# Mutating a nanobody against a Burkholderiales immunity protein

The target is an Immunity protein 40 domain-containing protein from Burkholderiales.

Target sequence: MSISKVLELYARSGRSLIDNGLNEAALPIAVAETALELFAQQRWRVLGGDVYHLTEDGRFESTYEDWFYEGDDVDASITVARDFIRSLNGRTGYVVFVVAEK

Starting nanobody: EVQLVESGGGLVQAGGSLRLSCAASGFILIIPSQYWYRQAPGKQRVVVASINILDDTDYSNSVKGRFTISRDNAKNTVYLQMNSLKPEDTAVYYCARELSSRSVELAHWGQGTQVTVSS

Folding the sequences together gives this model.
């Protein structure tokens, strides 16, 4: 497996938060589970994430919804993240993931 | 064990160029963004450049147009190309990765790499 599939997903669907003063990229909630599948294939731990919504004028605002995982198990981290993402089901919005190799 | 290693510093005359590298091993944050900082003698450490996973870049005003951050995904390495160097650029340069918001903040600061620009 290679990082290229992750990079392609971010190139296709990612949004920059640089106008919010944060040089990070967010993914739509709608593709967040696809991202988790790719992270799992890479054996990356998902340490957490933060939720944003896009206002009518095109700016990102934090919703202050977040989650975190403090363990060292890749599969558990994916399960925690998936459960959180599914709790957002039916919402428009964006997620900034925090992801670590190993 | 996480290890960030900066390299490529040295002594250069004003107007010259250097290319810094940041290599990482061990536990490596993939997301979030990657940063270059510098610390001049007697001053606080400041951000000079950053790059996110979309390759969006951001620069401090003092280095815009002269410095370019880039990365090589195959090598998991981040670079800082520094052109038109000035004596004011003299500092120890550090690479780091920082988490934002309520995520765990993991800022690893290695030894840094000294850049000295003579007039």
């Amino acid at each position: 497996m290679s990082i290229s599939k992750v990079l392609e997903l971010y190139a296709r669907s990612g949004r920059s938060l640089i106008d919010n003063g944060l040089n990070e990229a967010a993914l739509p909630i709608a593709v967040a589970e696809t991202a988790l599948e790719l992270f799992a294939q890479q054996r990356w731990r998902v340490l957490g994430g933060d939720v944003y919504h896009l206002t009518e004028d095109g700016r990102f605002e934090s919703t202050y919804e977040d989650w975190f995982y403090e363990g060292d198990d890749v599969d558990a981290s994916i399960t925690v993240a998936r459960d959180f993402i599914r709790s957002l089901n039916g919402r428009t919005g964006y997620v900034v993931f925090v992801v670590a190799e190993k | 064990e996480v290890q960030l290693v900066e390299s490529g510093g040295g002594l250069v005359q004003a107007g010259g160029s250097l290319r810094l590298s940041c290599a990482a091993s061990g536990f490596i944050l993939i997301i979030p963004s990657q940063y270059w900082y510098r610390q001049a003698p007697g001053k606080q450490r400041v951000v000079v450049a950053s790059i996110n996973i979309l390759d969006d870049t951001d620069y401090s005003n003092s280095v815009k147009g002269r410095f370019t951050i880039s990365r090589d995904n195959a090598k998991n390495t981040v670079y800082l190309q520094m052109n038109s160097l000035k004596p004011e650029d003299t500092a120890v340069y550090y690479c780091a990765r920082e988490l934002s918001s309520r995520s765990v903040e993991l800022a690893h600061w290695g030894q840094g790499t000294q850049v000295t620009v003579s007039s």

Initially, the nanobody's CDR1 loop meets a hydrophobic patch around target Tyr10, Phe39 and Trp44. CDR2 hydrogen-bonds to target Ser16 and Asn23, and CDR3 reaches target Asp66 and Val98.

All structures and binding effects here are a model's plausible estimates, not measurements. Numbering is sequential along each chain. Mutations are always in the binder, and each variant is built on the template, the best design so far.

## Isoleucine 30 to leucine, serine 33 to arginine, threonine 57 to aspartate, serine 103 to glycine

Problem: How do these mutations across all three loops fare?

Solution: Predicted affinity is far lower. In the template, binder Ile30 rests against target Trp44, and binder Ser33 hydrogen-bonds to target Asn23 and Glu24; the other two positions only graze the target. The variant cannot be placed reliably, though arginine may crowd serine's polar site.

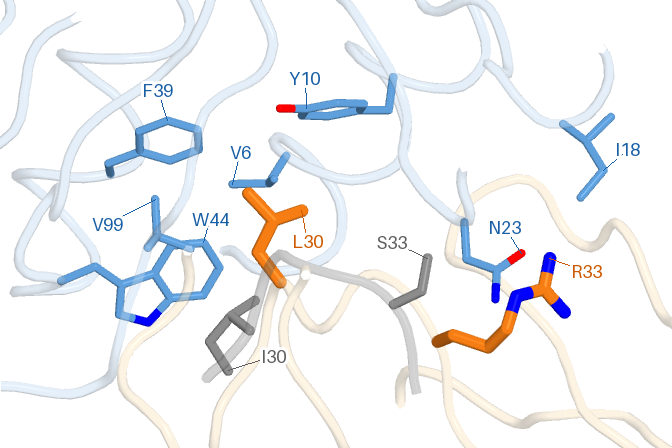
Isoleucine 30 to leucine and serine 33 to arginine (old gray, new orange), near target Asn23 and Trp44 (blue). Only one of the repeated predictions is pictured each time, with dashes for its possible hydrogen bonds; the discussion ignores those that don't recur across predictions.

## Leucine 29 to methionine, isoleucine 31 to glutamate, leucine 54 to tryptophan, aspartate 58 to leucine

Problem: What follows from these CDR1 and CDR2 mutations?

Solution: Computed binding goes down, with no dependable structure. Glutamate may bring charge against target Tyr10, Phe39 and Val99, while tryptophan may overfill leucine's space beside target Gly14. Neither effect is isolated.

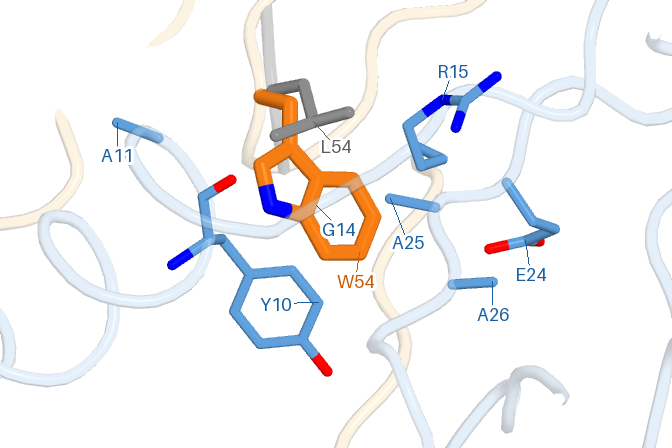
Leucine 54 to tryptophan, near target Tyr10 and Gly14.

## Leucine 29 to phenylalanine, asparagine 52 to aspartate, serine 101 to alanine, serine 103 to glycine

Problem: Does this set, which adds an acid to CDR2, help?

Solution: It comes out far behind in the prediction, and its placement is uncertain. Binder Asn52 hydrogen-bonds to target Asn23 and lies against target Glu24, which could repel an aspartate.

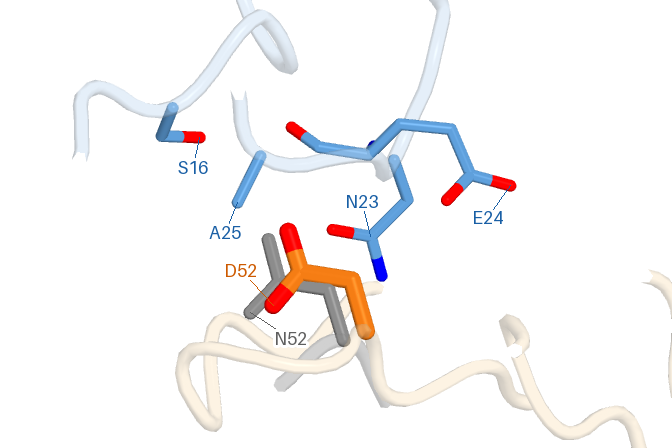
Asparagine 52 to aspartate, near target Asn23 and Glu24.

## Isoleucine 53 to valine, leucine 54 to isoleucine, leucine 99 to glutamine

Problem: What comes of reshaping CDR2 and making CDR3 more polar?

Solution: Predicted affinity is higher, and this variant becomes the template. Binder Gln99 keeps leucine's contact with target Val98 and adds a hydrogen bond to the target's Val99 backbone, a plausible source of the gain. Binder Val53 retains target Tyr10 but releases Leu7, while binder Ile54 keeps leucine's neighbors.

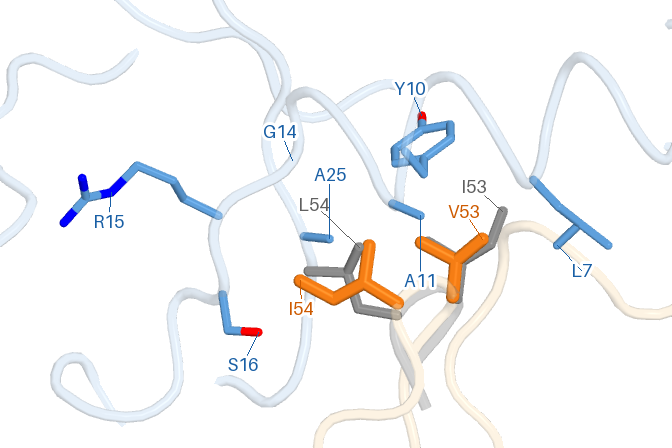
Leucine 54 to isoleucine and isoleucine 53 to valine, near target Leu7 and Tyr10.

## Glutamine 99 to valine, serine 101 to lysine

Problem: Where does this CDR3 pair rank?

Solution: It scores below the template. Both new side chains touch target Val98, whereas serine only skimmed target Asp50. Valine cannot replace glutamine's hydrogen bond to the target backbone, which may explain the drop.

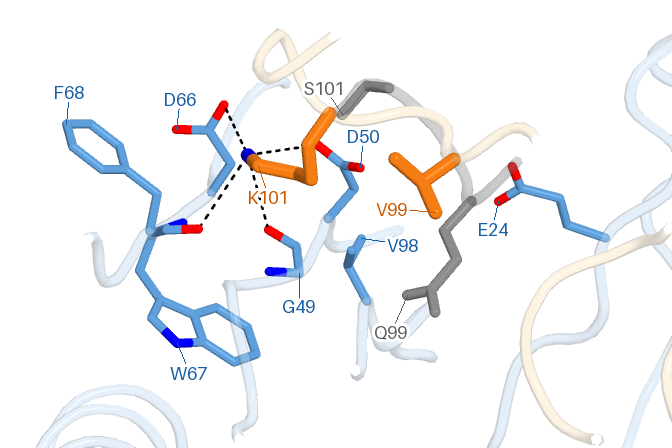
Serine 101 to lysine and glutamine 99 to valine, near target Asp50 and Val98.

## Phenylalanine 27 to serine, isoleucine 31 to methionine, serine 33 to glycine, leucine 106 to glutamate

Problem: How does binding respond to these CDR1 and CDR3 mutations?

Solution: They are predicted to weaken it. Methionine keeps isoleucine's hydrophobic partners, but glycine has no hydroxyl to bond with target Asn23. Binder Ser27 loses most of the ring's contact with target Glu101 and Lys102, and binder Glu106 leaves target Leu47. Any of these losses could contribute.

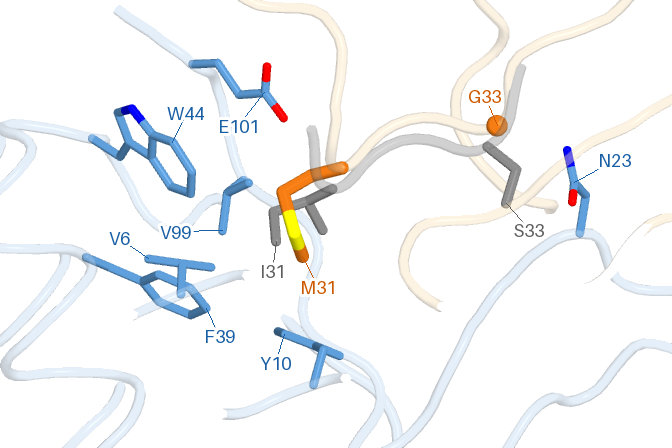
Isoleucine 31 to methionine and serine 33 to glycine, near target Asn23 and Phe39.

## Serine 33 to aspartate, serine 50 to threonine, serine 100 to isoleucine, arginine 102 to leucine

Problem: What does replacing these polar loop residues do?

Solution: Computed binding goes down sharply, leaving no trustworthy pose. Leucine cannot form arginine's salt bridge with target Asp66. All three serines hydrogen-bond to target Asn23 or Glu24, a network that added charge or bulk may disturb.

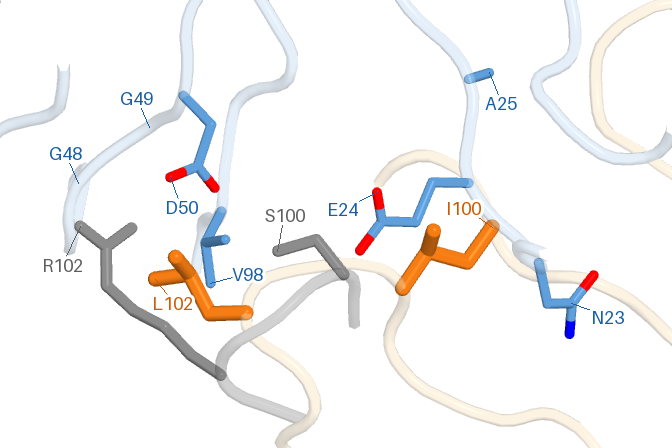
Arginine 102 to leucine and serine 100 to isoleucine, near target Glu24 and Asp50.

## Proline 32 to asparagine, tyrosine 35 to arginine, arginine 97 to lysine

Problem: Do these CDR1 and CDR3 mutations shift the prediction?

Solution: Predicted affinity is about the same, so the template stays. Old and new residues make at most glancing contact, as binder position 35 does with target Asn23, which probably explains the tolerance.

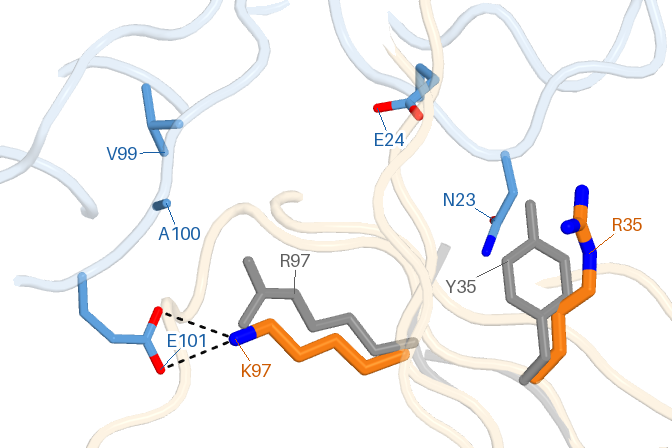
Tyrosine 35 to arginine and arginine 97 to lysine, near target Asn23 and Glu101.

## Isoleucine 30 to lysine, aspartate 56 to alanine, aspartate 58 to serine, glutamine 99 to lysine

Problem: Does more positive charge across the loops help?

Solution: This variant scores far below the template, and its contacts are uncertain. Binder Ile30 sits against target Ile3 and Leu7, probably poor company for lysine. Alanine also lacks the carboxylate that bonds to target Ser16.

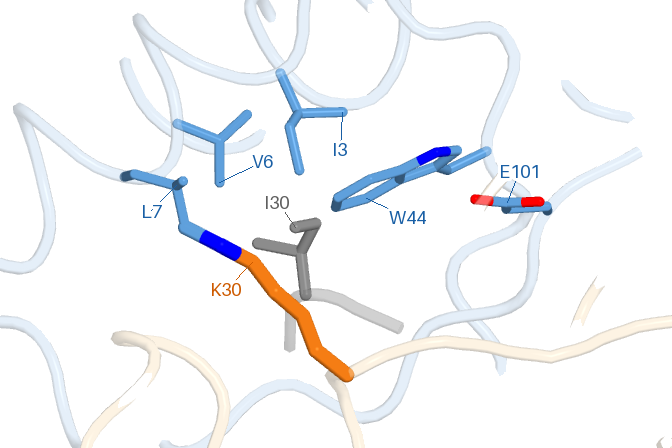
Isoleucine 30 to lysine, near target Ile3 and Leu7.

## Phenylalanine 27 to histidine, proline 32 to asparagine

Problem: How does this CDR1 pair compare?

Solution: Predicted affinity is much lower. Histidine meets target Ile3 instead of Glu101 and Lys102, and binder residues 30 and 31 lose their backbone bonds to target Glu101. Binder Asn32 was tolerated earlier, casting suspicion on histidine. That neutral variant lost the same bonds, however, so the contacts leave the large drop unexplained.

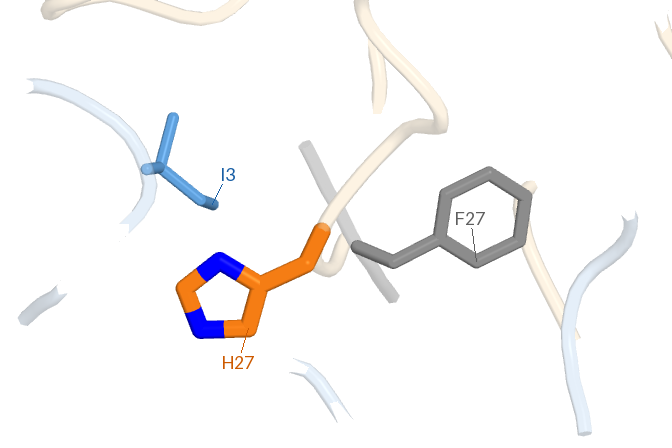
Phenylalanine 27 to histidine, near target Ile3.

## Serine 33 to lysine, tyrosine 35 to asparagine, asparagine 52 to tyrosine, valine 53 to tyrosine

Problem: What do mostly larger residues in CDR1 and CDR2 bring?

Solution: They are predicted to weaken binding greatly, and no reliable complex emerges. The compact binder residues Ser33 and Asn52 bond to target Asn23, and binder Val53 touches target Tyr10. Larger replacements may not fit.

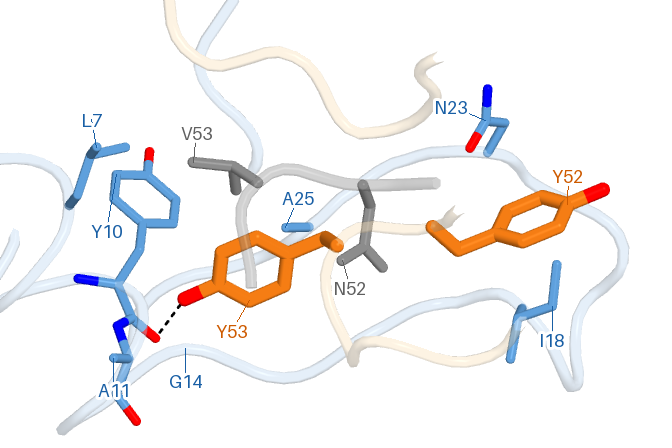
Valine 53 to tyrosine and asparagine 52 to tyrosine, near target Tyr10 and Asn23.

## Isoleucine 28 to valine, isoleucine 30 to valine

Problem: What happens when two CDR1 side chains each lose a carbon?

Solution: Computed binding holds roughly level, and the template is kept. Binder Val28 still touches target Ile3. Binder Val30 gives up that residue but keeps target Leu7 and a backbone bond to target Glu101, apparently enough.

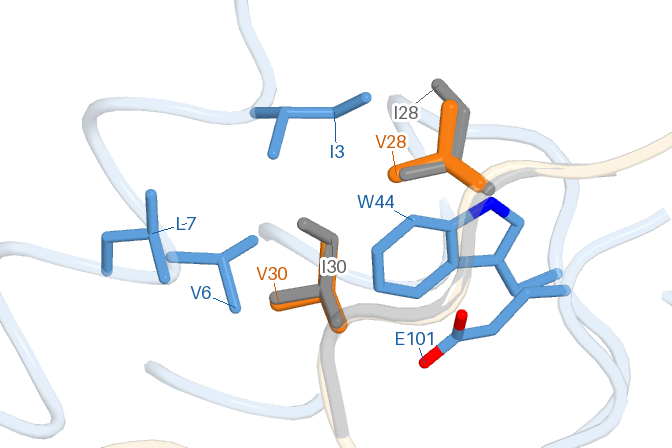
Isoleucine 30 to valine and isoleucine 28 to valine, near target Ile3 and Leu7.

## Threonine 57 to lysine, aspartate 58 to asparagine, arginine 102 to lysine

Problem: How do these polar exchanges in CDR2 and CDR3 fare?

Solution: The variant falls far behind in the prediction. Binder Lys102 settles against target Asp50, losing arginine's bonds to target Asp66 and Trp67. The two CDR2 positions hardly engage the target, so arginine's reach and forked tip may matter beyond its charge.

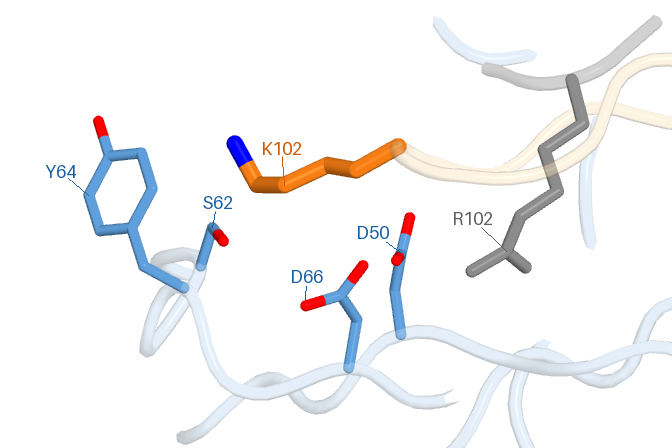
Arginine 102 to lysine, near target Asp50 and Asp66.

## Isoleucine 54 to tyrosine, serine 100 to asparagine

Problem: Do a CDR2 ring and a CDR3 amide suit the site?

Solution: Predicted affinity is far lower, with the pose unresolved. Binder Ile54 nestles among target Tyr10, Gly14 and Arg15, where tyrosine, like tryptophan earlier, may be too large. Replacing binder Ser100, whose backbone bonds to target Glu24, could also contribute.

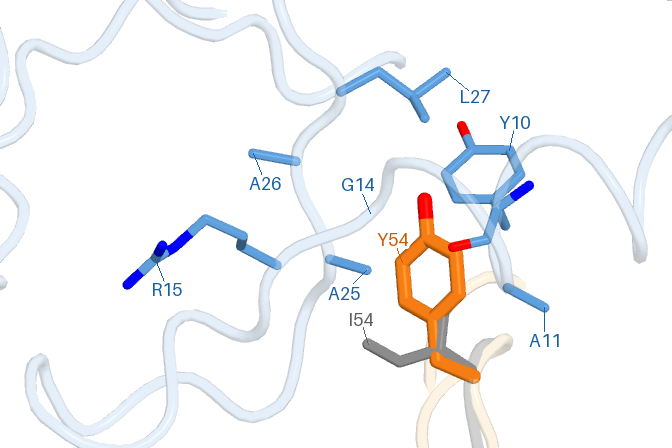
Isoleucine 54 to tyrosine, near target Tyr10 and Arg15.

## Glycine 26 to alanine, isoleucine 30 to leucine, aspartate 56 to leucine

Problem: What do these aliphatic replacements in CDR1 and CDR2 do?

Solution: Computed binding goes down steeply, and the new contacts cannot be trusted. Binder Leu56 cannot make aspartate's side-chain bond to target Ser16. Both variants with binder Leu30 fare badly, hinting that its branching fits poorly, though neither isolates it.

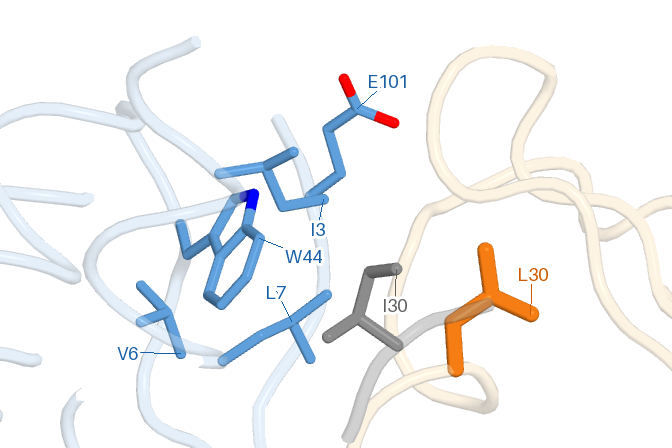
Isoleucine 30 to leucine, near target Leu7 and Trp44.

## Leucine 29 to lysine, asparagine 52 to serine

Problem: How does a CDR1 charge combine with a shorter CDR2 residue?

Solution: The pair scores far below the template and yields no convincing pose. Binder Leu29 only brushes the target, whereas binder Asn52 bonds to both target Ser16 and Asn23. Serine may be too short to bridge them.

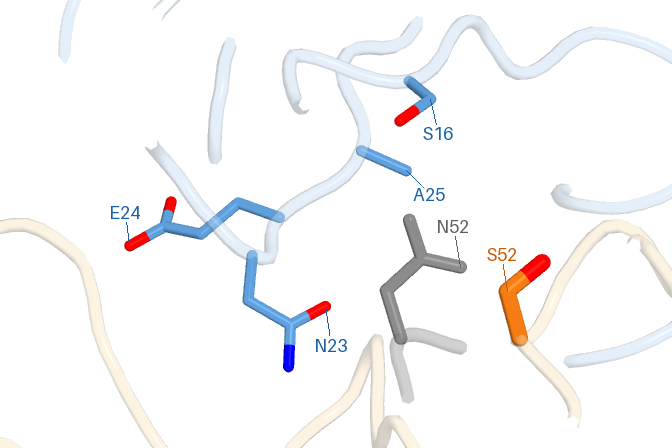
Asparagine 52 to serine, near target Ser16 and Asn23.

## Isoleucine 30 to valine, serine 103 to arginine

Problem: How does a smaller CDR1 residue combine with a CDR3 charge?

Solution: Predicted affinity is far higher, making this the new template. Serine had no lasting contact, but binder Arg103 forms a salt bridge with target Asp66 and lies against target Phe68. Binder Val30 keeps target Ile3 and Leu7 while losing its backbone bond to target Glu101. Since valine appeared in a neutral variant, arginine is the likelier cause, although it is never tested alone.

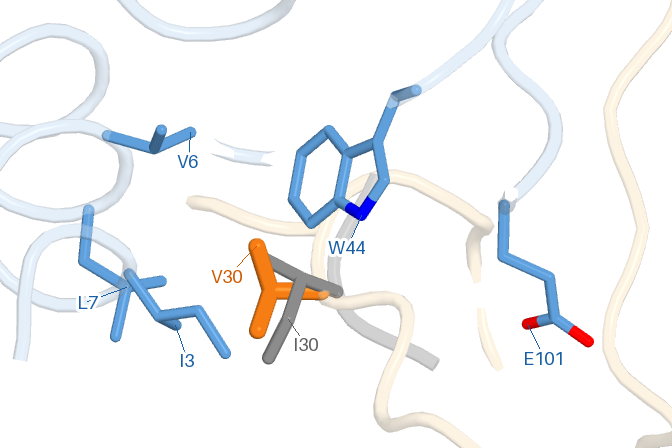
Isoleucine 30 to valine, near target Ile3 and Leu7.

## Serine 33 to phenylalanine, aspartate 58 to serine

Problem: What comes of adding a CDR1 ring and removing a CDR2 acid?

Solution: The mutations are predicted to weaken binding greatly. Phenylalanine covers target Asn23, Glu24 and Ala25, but the hydrogen bonds from binder positions 33 and 50 to target Asn23 disappear. Binder position 58 stays peripheral. The extra packing, even with a new bond from binder Tyr35, seems a poor trade.

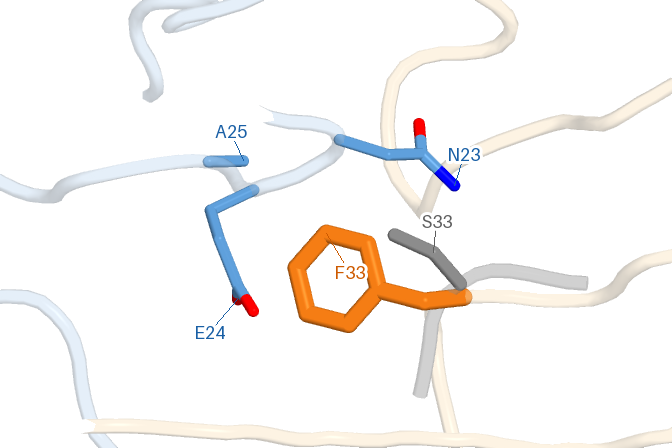
Serine 33 to phenylalanine, near target Asn23, Glu24 and Ala25.

## Isoleucine 31 to leucine, aspartate 56 to glycine, glutamate 98 to isoleucine, serine 101 to alanine

Problem: Where does this set, which removes two loop acids, rank?

Solution: It comes out ahead in the prediction and becomes the template. Binder Leu31 stays in the hydrophobic patch, releasing target Val6, and binder residues 30 and 31 regain backbone bonds to target Glu101. Glycine loses target Ser16 but keeps the backbone bond to target Asn23. Alanine still touches target Gly49, and binder Ile98 just reaches target Glu24. Less negative charge may suit this acidic neighborhood, but no single mutation can be credited.

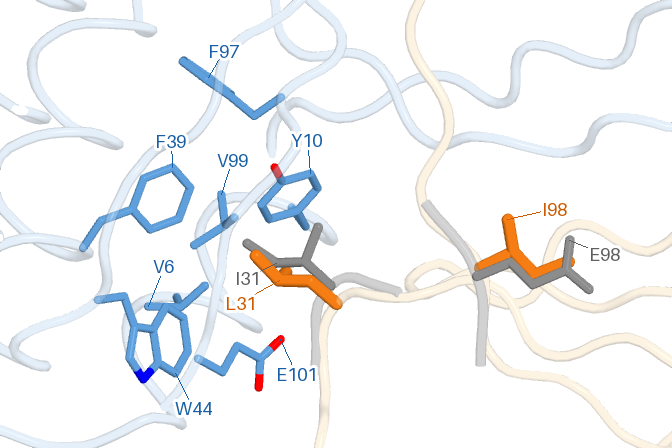
Isoleucine 31 to leucine and glutamate 98 to isoleucine, with target Phe39, Trp44 and Glu101.

## What this target wants from a binder

The best design, with far higher predicted affinity than the start, is: EVQLVESGGGLVQAGGSLRLSCAASGFILVLPSQYWYRQAPGKQRVVVASINVIDGTDYSNSVKGRFTISRDNAKNTVYLQMNSLKPEDTAVYYCARIQSARRVELAHWGQGTQVTVSS

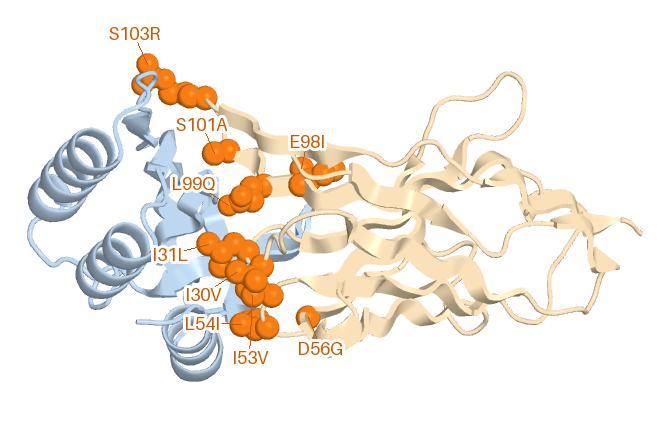
The whole complex, with the target pale blue, the binder pale orange and mutated side chains as orange spheres.

This binder carries forward Val30, Leu31, Val53, Ile54, Gly56, Ile98, Gln99, Ala101 and Arg103. Because mutations come in groups, preferences at single positions remain inferences.

The predictions favor aliphatic side chains at binder positions 30 and 31, against target Leu7, Tyr10, Phe39 and Trp44, and at binder positions 53 and 54, beside target Tyr10. Around target Asn23, they favor compact hydrogen-bonding residues: binder Ser33, Ser50 and Asn52. In CDR3, they favor Gln99 to reach the target backbone, and Arg102 and Arg103 to pair with target Asp66.

They also favor keeping binder Phe27, and avoiding charge at binder positions 30 and 31, bulk or acids at 33 and 52, and aromatic rings at 54.